User: How can a binder cover exposed aromatic and methionine side chains while also satisfying nearby charges and a strand edge? That is the problem on this bacterial UPF0033 domain-containing protein.

Target: MVKPGSFKLEDRSYCVDLRGWMCPYPKYMLDPIFEKLPAGGGQVTILVDCPSASTDVPDAARKKGYAVRDVSWINDGEWQIVIDY

Starting minibinder: SEELDEFLAELAEELGEDLEDVREAYRAMFRGTDPARGFRTFRALVEGRGPRAVFEFLRLLVEEDSPERAARIFVDRVFESDPEESGIAISPQ

Folding the sequences together gives this model.
């Protein structure tokens, strides 16, 4: 459920930018983030610049039963992960 | 080390927080990290994500039983707050 003051979740297509957060902290944020996604499905794109997160994000998504659409290197040290939830 | 100490003192003053609380929070995130790399990473994080959001997460790391629980509380707060003040930038595609 999207709360008042909660930005963007009712659109079902989101970008979550976790760049700046060092390993291992993006890993710990993933399940709480996924739990906020609206029912009925959609797409979330997650940005990271922590090397282990480039595999941690796809792994966490797959454990939730989500489809990992794309894992892309977007520049030196930065990754984009597109997930169908 | 001198640069780190000065940065932490300035951060504490900016946030209105006790300096030792800020120091403890820094150590919670960067324990075991090379000191020079830790400071560069922390400075970049504060500059990129904002001093309040960063300190809030660090305080949770000190206060909570695990980094997993700290992260859960932090994320819950992000989804309750105005995105402009978020340490996790969330936007529509």
């Amino acid at each position: 459920m999207v709360k008042p003051g909660s930005f963007k979740l009712e659109d079902r297509s989101y970008c979550v930018d976790l760049r700046g957060w060092m390993c291992p902290y993006p890993k710990y944020m993933l399940d709480p983030i996924f739990e906020k996604l609206p029912a009925g499905g959609g797409q979330v794109t997650i940005l990271v610049d922590c090397p282990s997160a480039s595999t941690d994000v796809p792994d966490a998504a797959r454990k939730k039963g989500y489809a990992v659409r794309d894992v892309s290197w977007i520049n030196d040290g930065e990754w984009q992960i597109v997930i169908d939830y | 080390s001198e640069e780190l100490d000065e940065f932490l003192a300035e951060l504490a003053e900016e946030l209105g927080e006790d300096l030792e609380d800020v120091r403890e929070a820094y150590r919670a995130m960067f324990r075991g990290t090379d000191p020079a790399r830790g400071f560069r990473t922390f400075r970049a994080l504060v500059e990129g994500r904002g001093p309040r959001a960063v300190f809030e997460f660090l305080r949770l790391l000190v206060e909570e039983d695990s980094p997993e629980r700290a992260a859960r509380i932090f994320v819950d707060r992000v989804f309750e707050s105005d995105p402009e003040e978020s340490g996790i930038a969330i936007s529509p595609q």

Reply: It takes a mix of nonpolar packing and polar partners. All structures and outcomes here come from computed models, not measurements. Each variant mutates the parent, the best binder so far, and only an improvement replaces it.

User: Does binding get better or worse with F74L, I88V, S91K and Q93N?

Reply: Far worse, the models predict. Binder Leu74 still touches target Trp21 and Met29, but the other three positions disengage, losing backbone hydrogen bonds to target Ser13 and Cys15. The pose shifts, and no single mutation can be blamed.

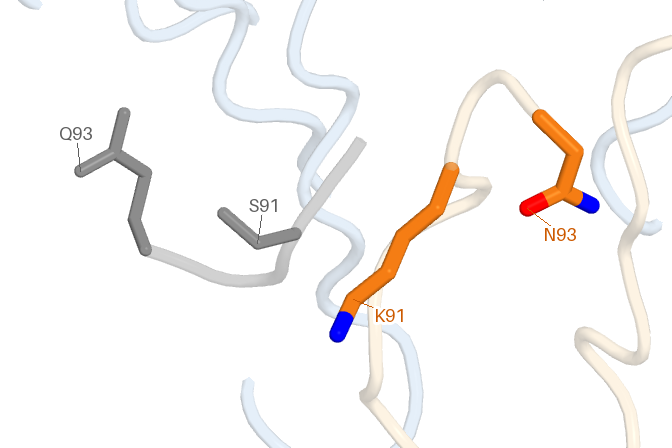
Q93N and S91K, old side chains gray and new orange, with the old binder overlaid on the new pose and no target residue (otherwise blue) in range. The close-ups each come from a single predicted structure, whose polar contacts are dashed; the text counts only contacts that most of the models share.

User: What do R49Y, F57W, F74V and S91Y do to affinity?

Reply: They sharply reduce predicted affinity. The binder moves, its positions 49 and 57 both let go of target Trp21, and its Val74 misses target Met29. Binder Tyr91 keeps the backbone bond to target Cys15.

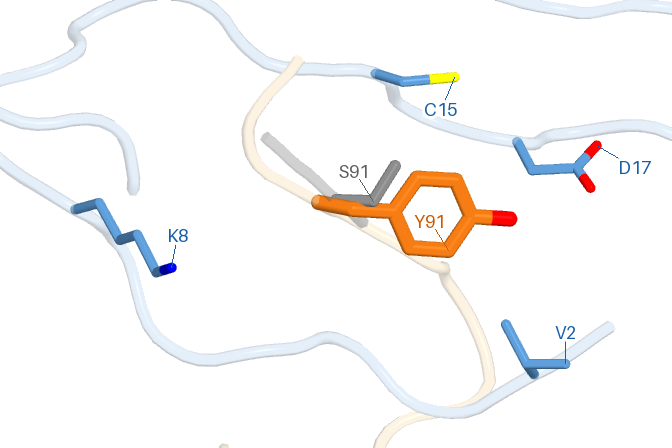
S91Y with target Val2, Lys8, Cys15 and Asp17.

User: Are M29L, E80R, A89T and S91T good or bad news?

Reply: Very bad news for modelled binding. In a shifted pose, binder Leu29 loses target Met22, and binder Thr89 loses the backbone pairing with target Asp17. A new salt bridge from binder Arg80 to target Glu35 apparently cannot compensate.

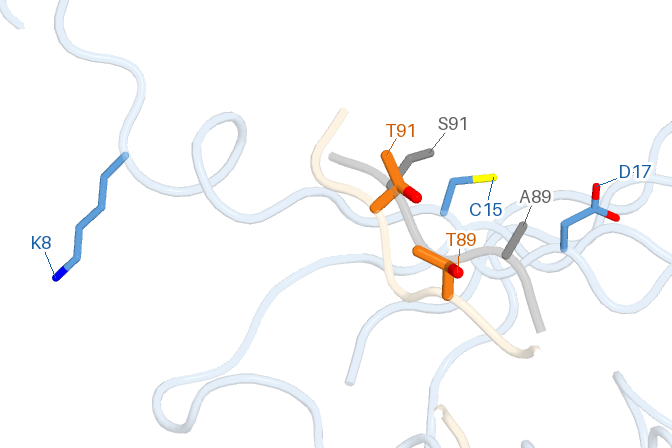
S91T and A89T with target Lys8, Cys15 and Asp17.

User: Is binding better or worse with A89D?

Reply: Neither, as predicted here. Binder Asp89 brings a like charge near target Asp17 but keeps their backbone hydrogen bond, which may matter more than the side chain.

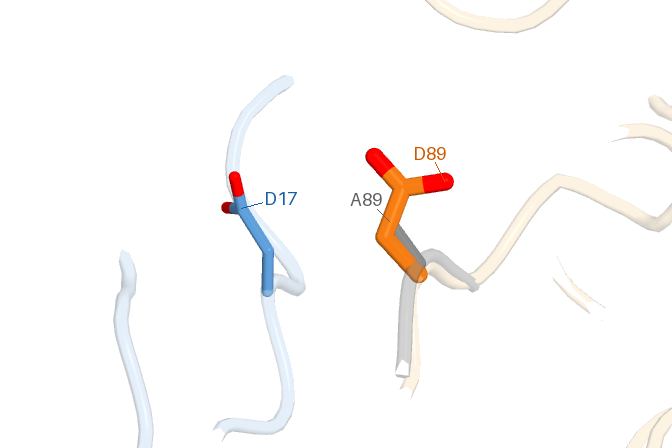
A89D with target Asp17.

User: How do F57E, L61V, P83L and Q93L affect affinity?

Reply: Computed affinity falls steeply. Binder Phe57 covers target Trp21, Tyr25 and Met29, whereas glutamate holds none of them, and binder Val61 only grazes Tyr25 as the pose changes. Uncovering this nonpolar patch plausibly contributes.

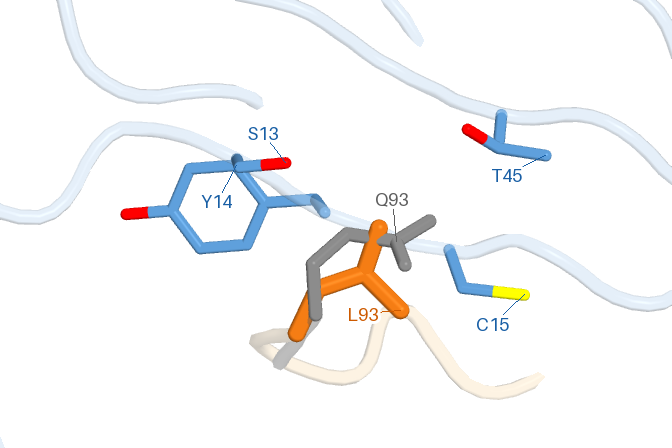
Q93L with target Ser13, Tyr14, Cys15 and Thr45.

User: Is R49Y alone good or bad news?

Reply: Bad news, by prediction. Binder Arg49 forms a salt bridge with target Asp17 and hydrogen bonds to the target backbone at Asp17 and Arg19. Tyrosine gives these up and bonds to target Trp21 in an altered pose, perhaps because its rigid ring cannot reach that backbone.

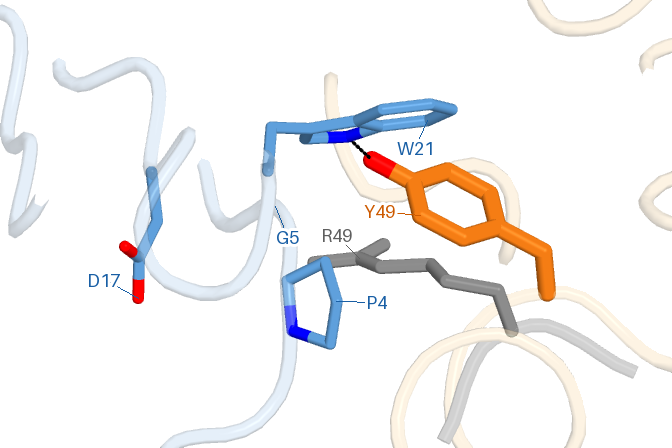
R49Y with target Pro4, Gly5, Asp17 and Trp21, the old binder overlaid on the new pose.

User: Does binding get worse or better with R49K?

Reply: Most likely neither, the models say. Lysine loses target Asp17 but retains the bond to target Arg19's backbone and the contact with target Trp21. This suggests that a flexible, positive donor suffices without the salt bridge.

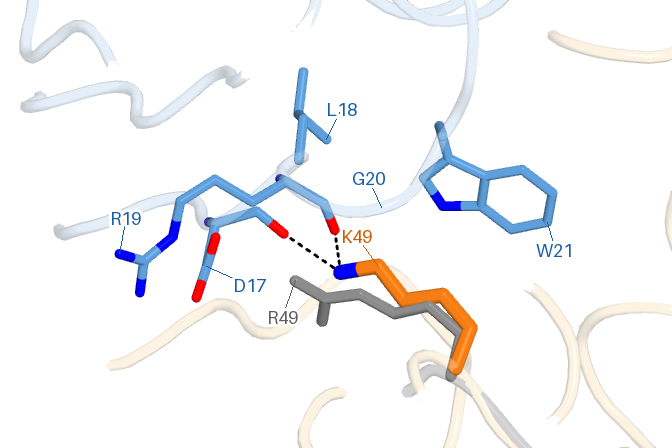
R49K with target Asp17, Arg19, Gly20 and Trp21.

User: What happens to affinity with F30L, F57L, D82S and I88T?

Reply: It is expected to drop greatly. The smaller binder residues Leu30, Leu57 and Thr88 largely withdraw from target Met22, Trp21 and Leu18, respectively, and the binder repositions. Lost nonpolar coverage is a likely cause.

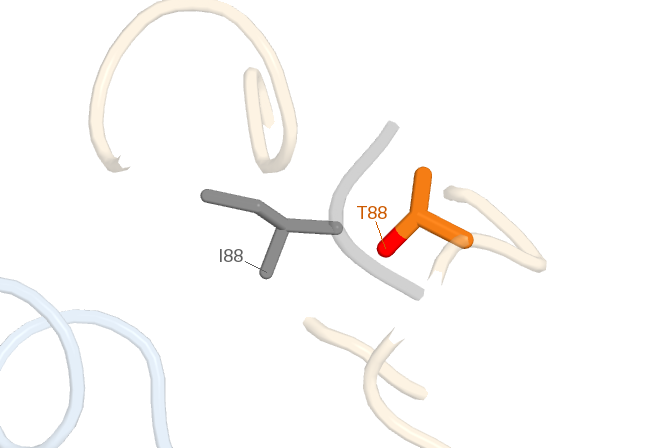
I88T, the old binder overlaid on the new pose, with no target residue in range.

User: Is L61M good or bad news?

Reply: Bad news for predicted binding. Both side chains rest against target Tyr25, so the contacts do not explain the loss.

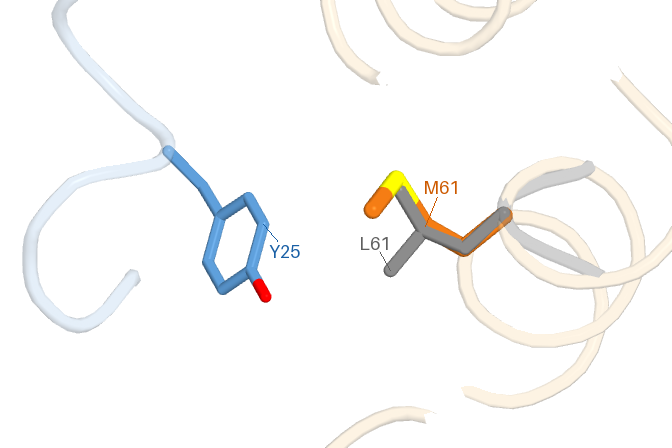
L61M with target Tyr25.

User: Is binding better or worse with F57Y, F79L, A89Q and S91D?

Reply: Much worse, according to the models. Binder Tyr57 keeps only target Trp21, and binder Leu79 trades target Leu9 and Lys36 for Ile33. The pose moves, and backbone pairing with target Cys15 and Asp17 disappears, so the damage may have several sources.

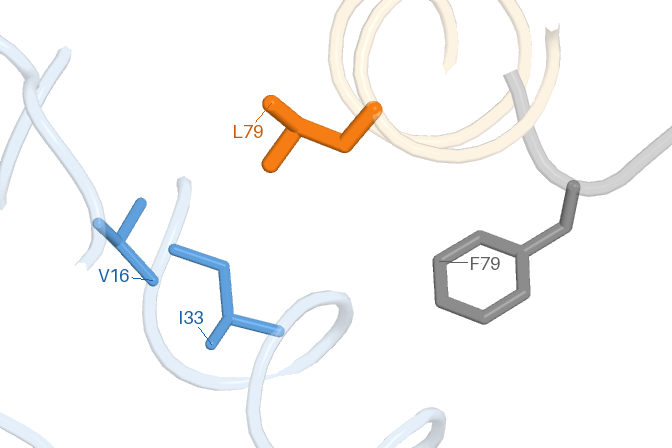
F79L with target Val16 and Ile33, the old binder overlaid on the new pose.

User: What does G87D do to affinity?

Reply: It reduces predicted affinity. The backbone of binder Gly87 hydrogen bonds to target Trp21, while aspartate hardly reaches it. Neighbouring binder Ile88 also loses target Met29. Glycine may allow a loop shape that aspartate disfavors.

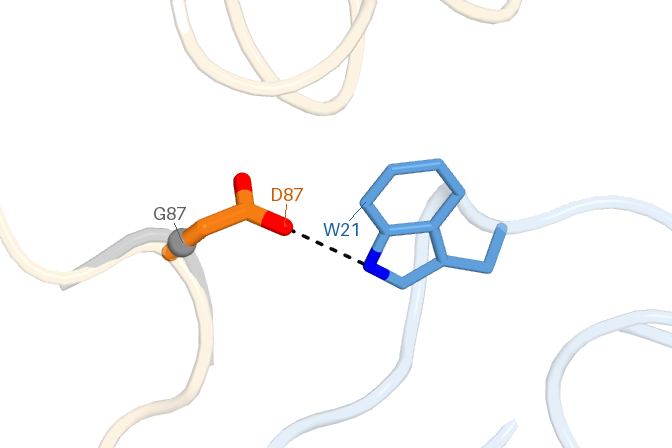
G87D with target Trp21.

User: Is G48R good or bad news?

Reply: Good news: modelled binding improves, and this variant becomes the parent. Binder Gly48, in helix 3, has no lasting target contact. Arginine reaches target Arg19 and Gly20 and forms a salt bridge with target Glu78, gains that seem to outweigh Arg19's like charge.

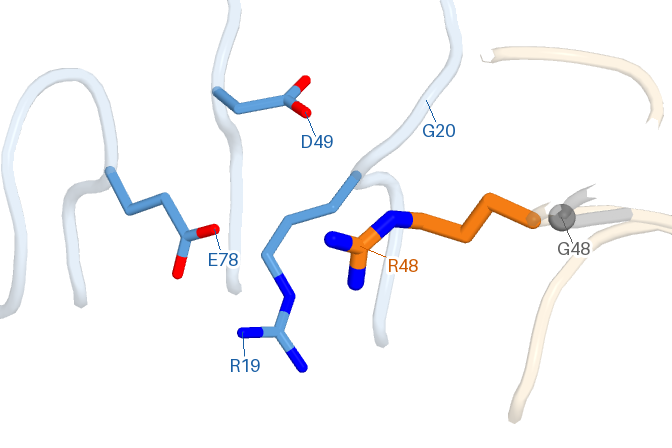
G48R with target Arg19, Gly20, Asp49 and Glu78.

User: Does binding get better or worse with A44R, L45M, S81G and A89D?

Reply: Better, the models predict, so all four join G48R in the parent. Binder Met45 covers target Trp21 and Met22, where leucine covers Gly20 and Trp21. Binder Arg44 only brushes target Asp49, but binder Arg48 gains a salt bridge to it. Binder Gly81 stays off the target, and binder Asp89 keeps its backbone bond. The credit cannot be divided.

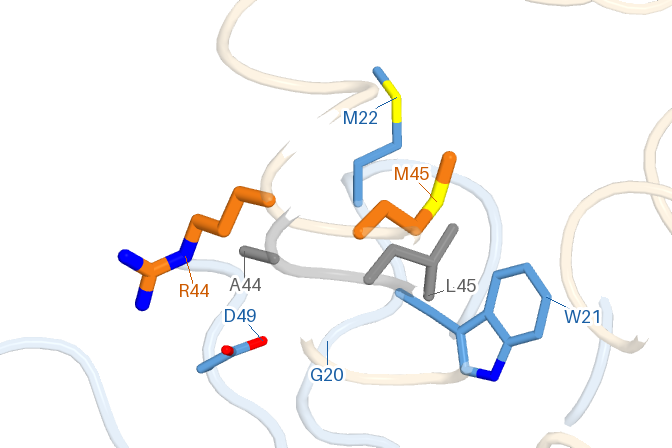
L45M and A44R with target Gly20, Trp21, Met22 and Asp49.

User: How does P51A affect affinity?

Reply: It leaves computed affinity about the same. Neither residue engages the target from this spot in binder helix 4.

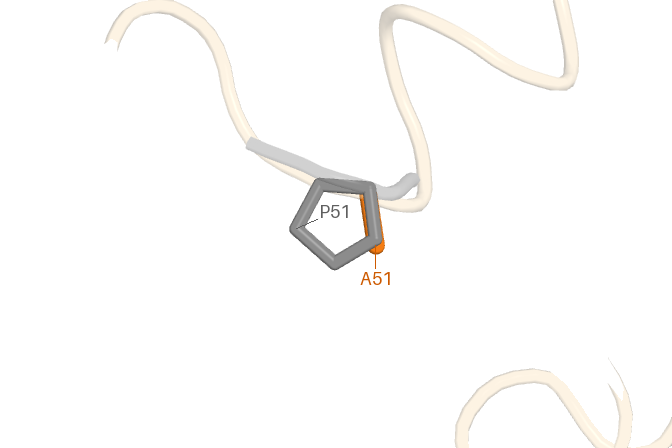
P51A, with no target residue in range.

User: Are A9R, L11V, F30A and T33M good or bad news?

Reply: Neither, by prediction. Binder Ala30 loses the phenylalanine's contact with target Met22, but binder Met33 picks it up, possibly compensating. The two helix 1 mutations make no steady contact.

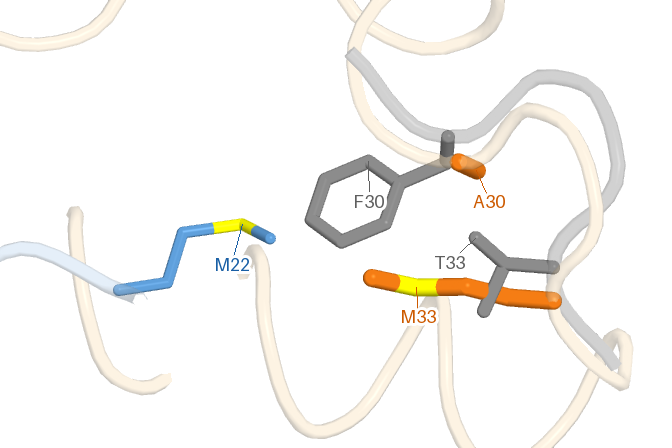
F30A and T33M with target Met22.

User: Is binding better or worse with L58M?

Reply: It is expected to stay about level. In this parent, neither leucine nor methionine at binder position 58 holds on to the target.

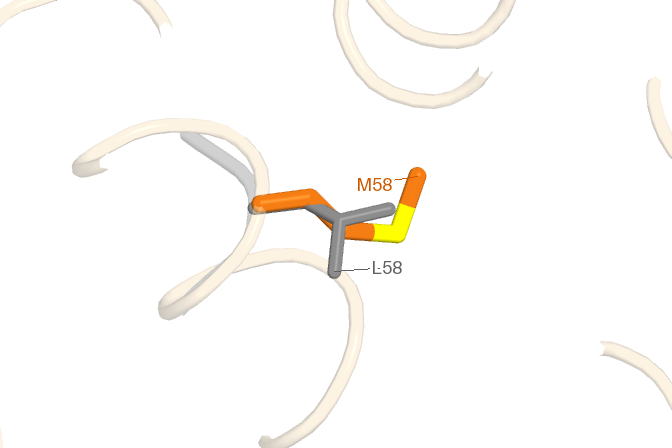
L58M, with no target residue in range.

User: What do R48Q, F74Y, I90Q and P92V do to affinity?

Reply: They lower predicted affinity. Neutral binder Gln48 loses the salt bridges to target Asp49 and Glu78, while the binder's strand loses packing against target Val16 and Asp11. Either loss could contribute. Binder Tyr74 preserves its contacts.

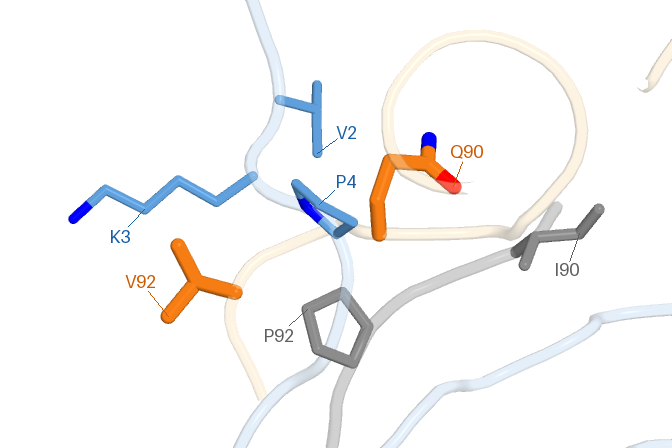
I90Q and P92V with target Val2, Lys3 and Pro4, the old binder overlaid on the new pose.

User: Which design comes out best overall?

Reply: The best predicted binder carries A44R, L45M, G48R, S81G and A89D: SEELDEFLAELAEELGEDLEDVREAYRAMFRGTDPARGFRTFRRMVERRGPRAVFEFLRLLVEEDSPERAARIFVDRVFEGDPEESGIDISPQ

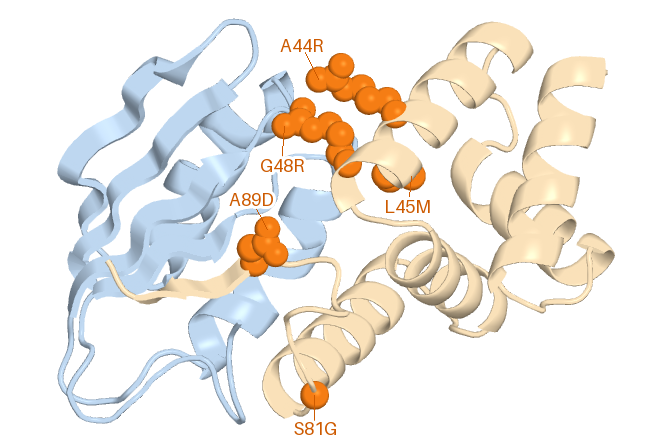
The final complex, target pale blue and binder pale orange, with side chains that differ from the start as orange spheres.

User: What does this target want from a binder?

Reply: The predictions favor nonpolar cover over target Trp21, Met22, Tyr25 and Met29, supplied by binder Met29, Phe30, Met45, Phe57, Leu61 and Phe74. Leucine beats methionine at binder position 61. Every variant replacing binder Phe57 fares far worse, though none changes it alone.

They also favor long, positive side chains on binder helix 3: arginine at 48 for target Glu78 and Asp49, and arginine or lysine at 49 for the backbone of target Arg19. Binder positions 89, 91 and 93 pair through their backbones with the target's strand edge, with alanine or aspartate tolerated at 89, and glycine suits the loop at 87. The changes to avoid in the binder are tyrosine at 49, aspartate at 87, and combinations that thin the nonpolar cover or unzip that strand.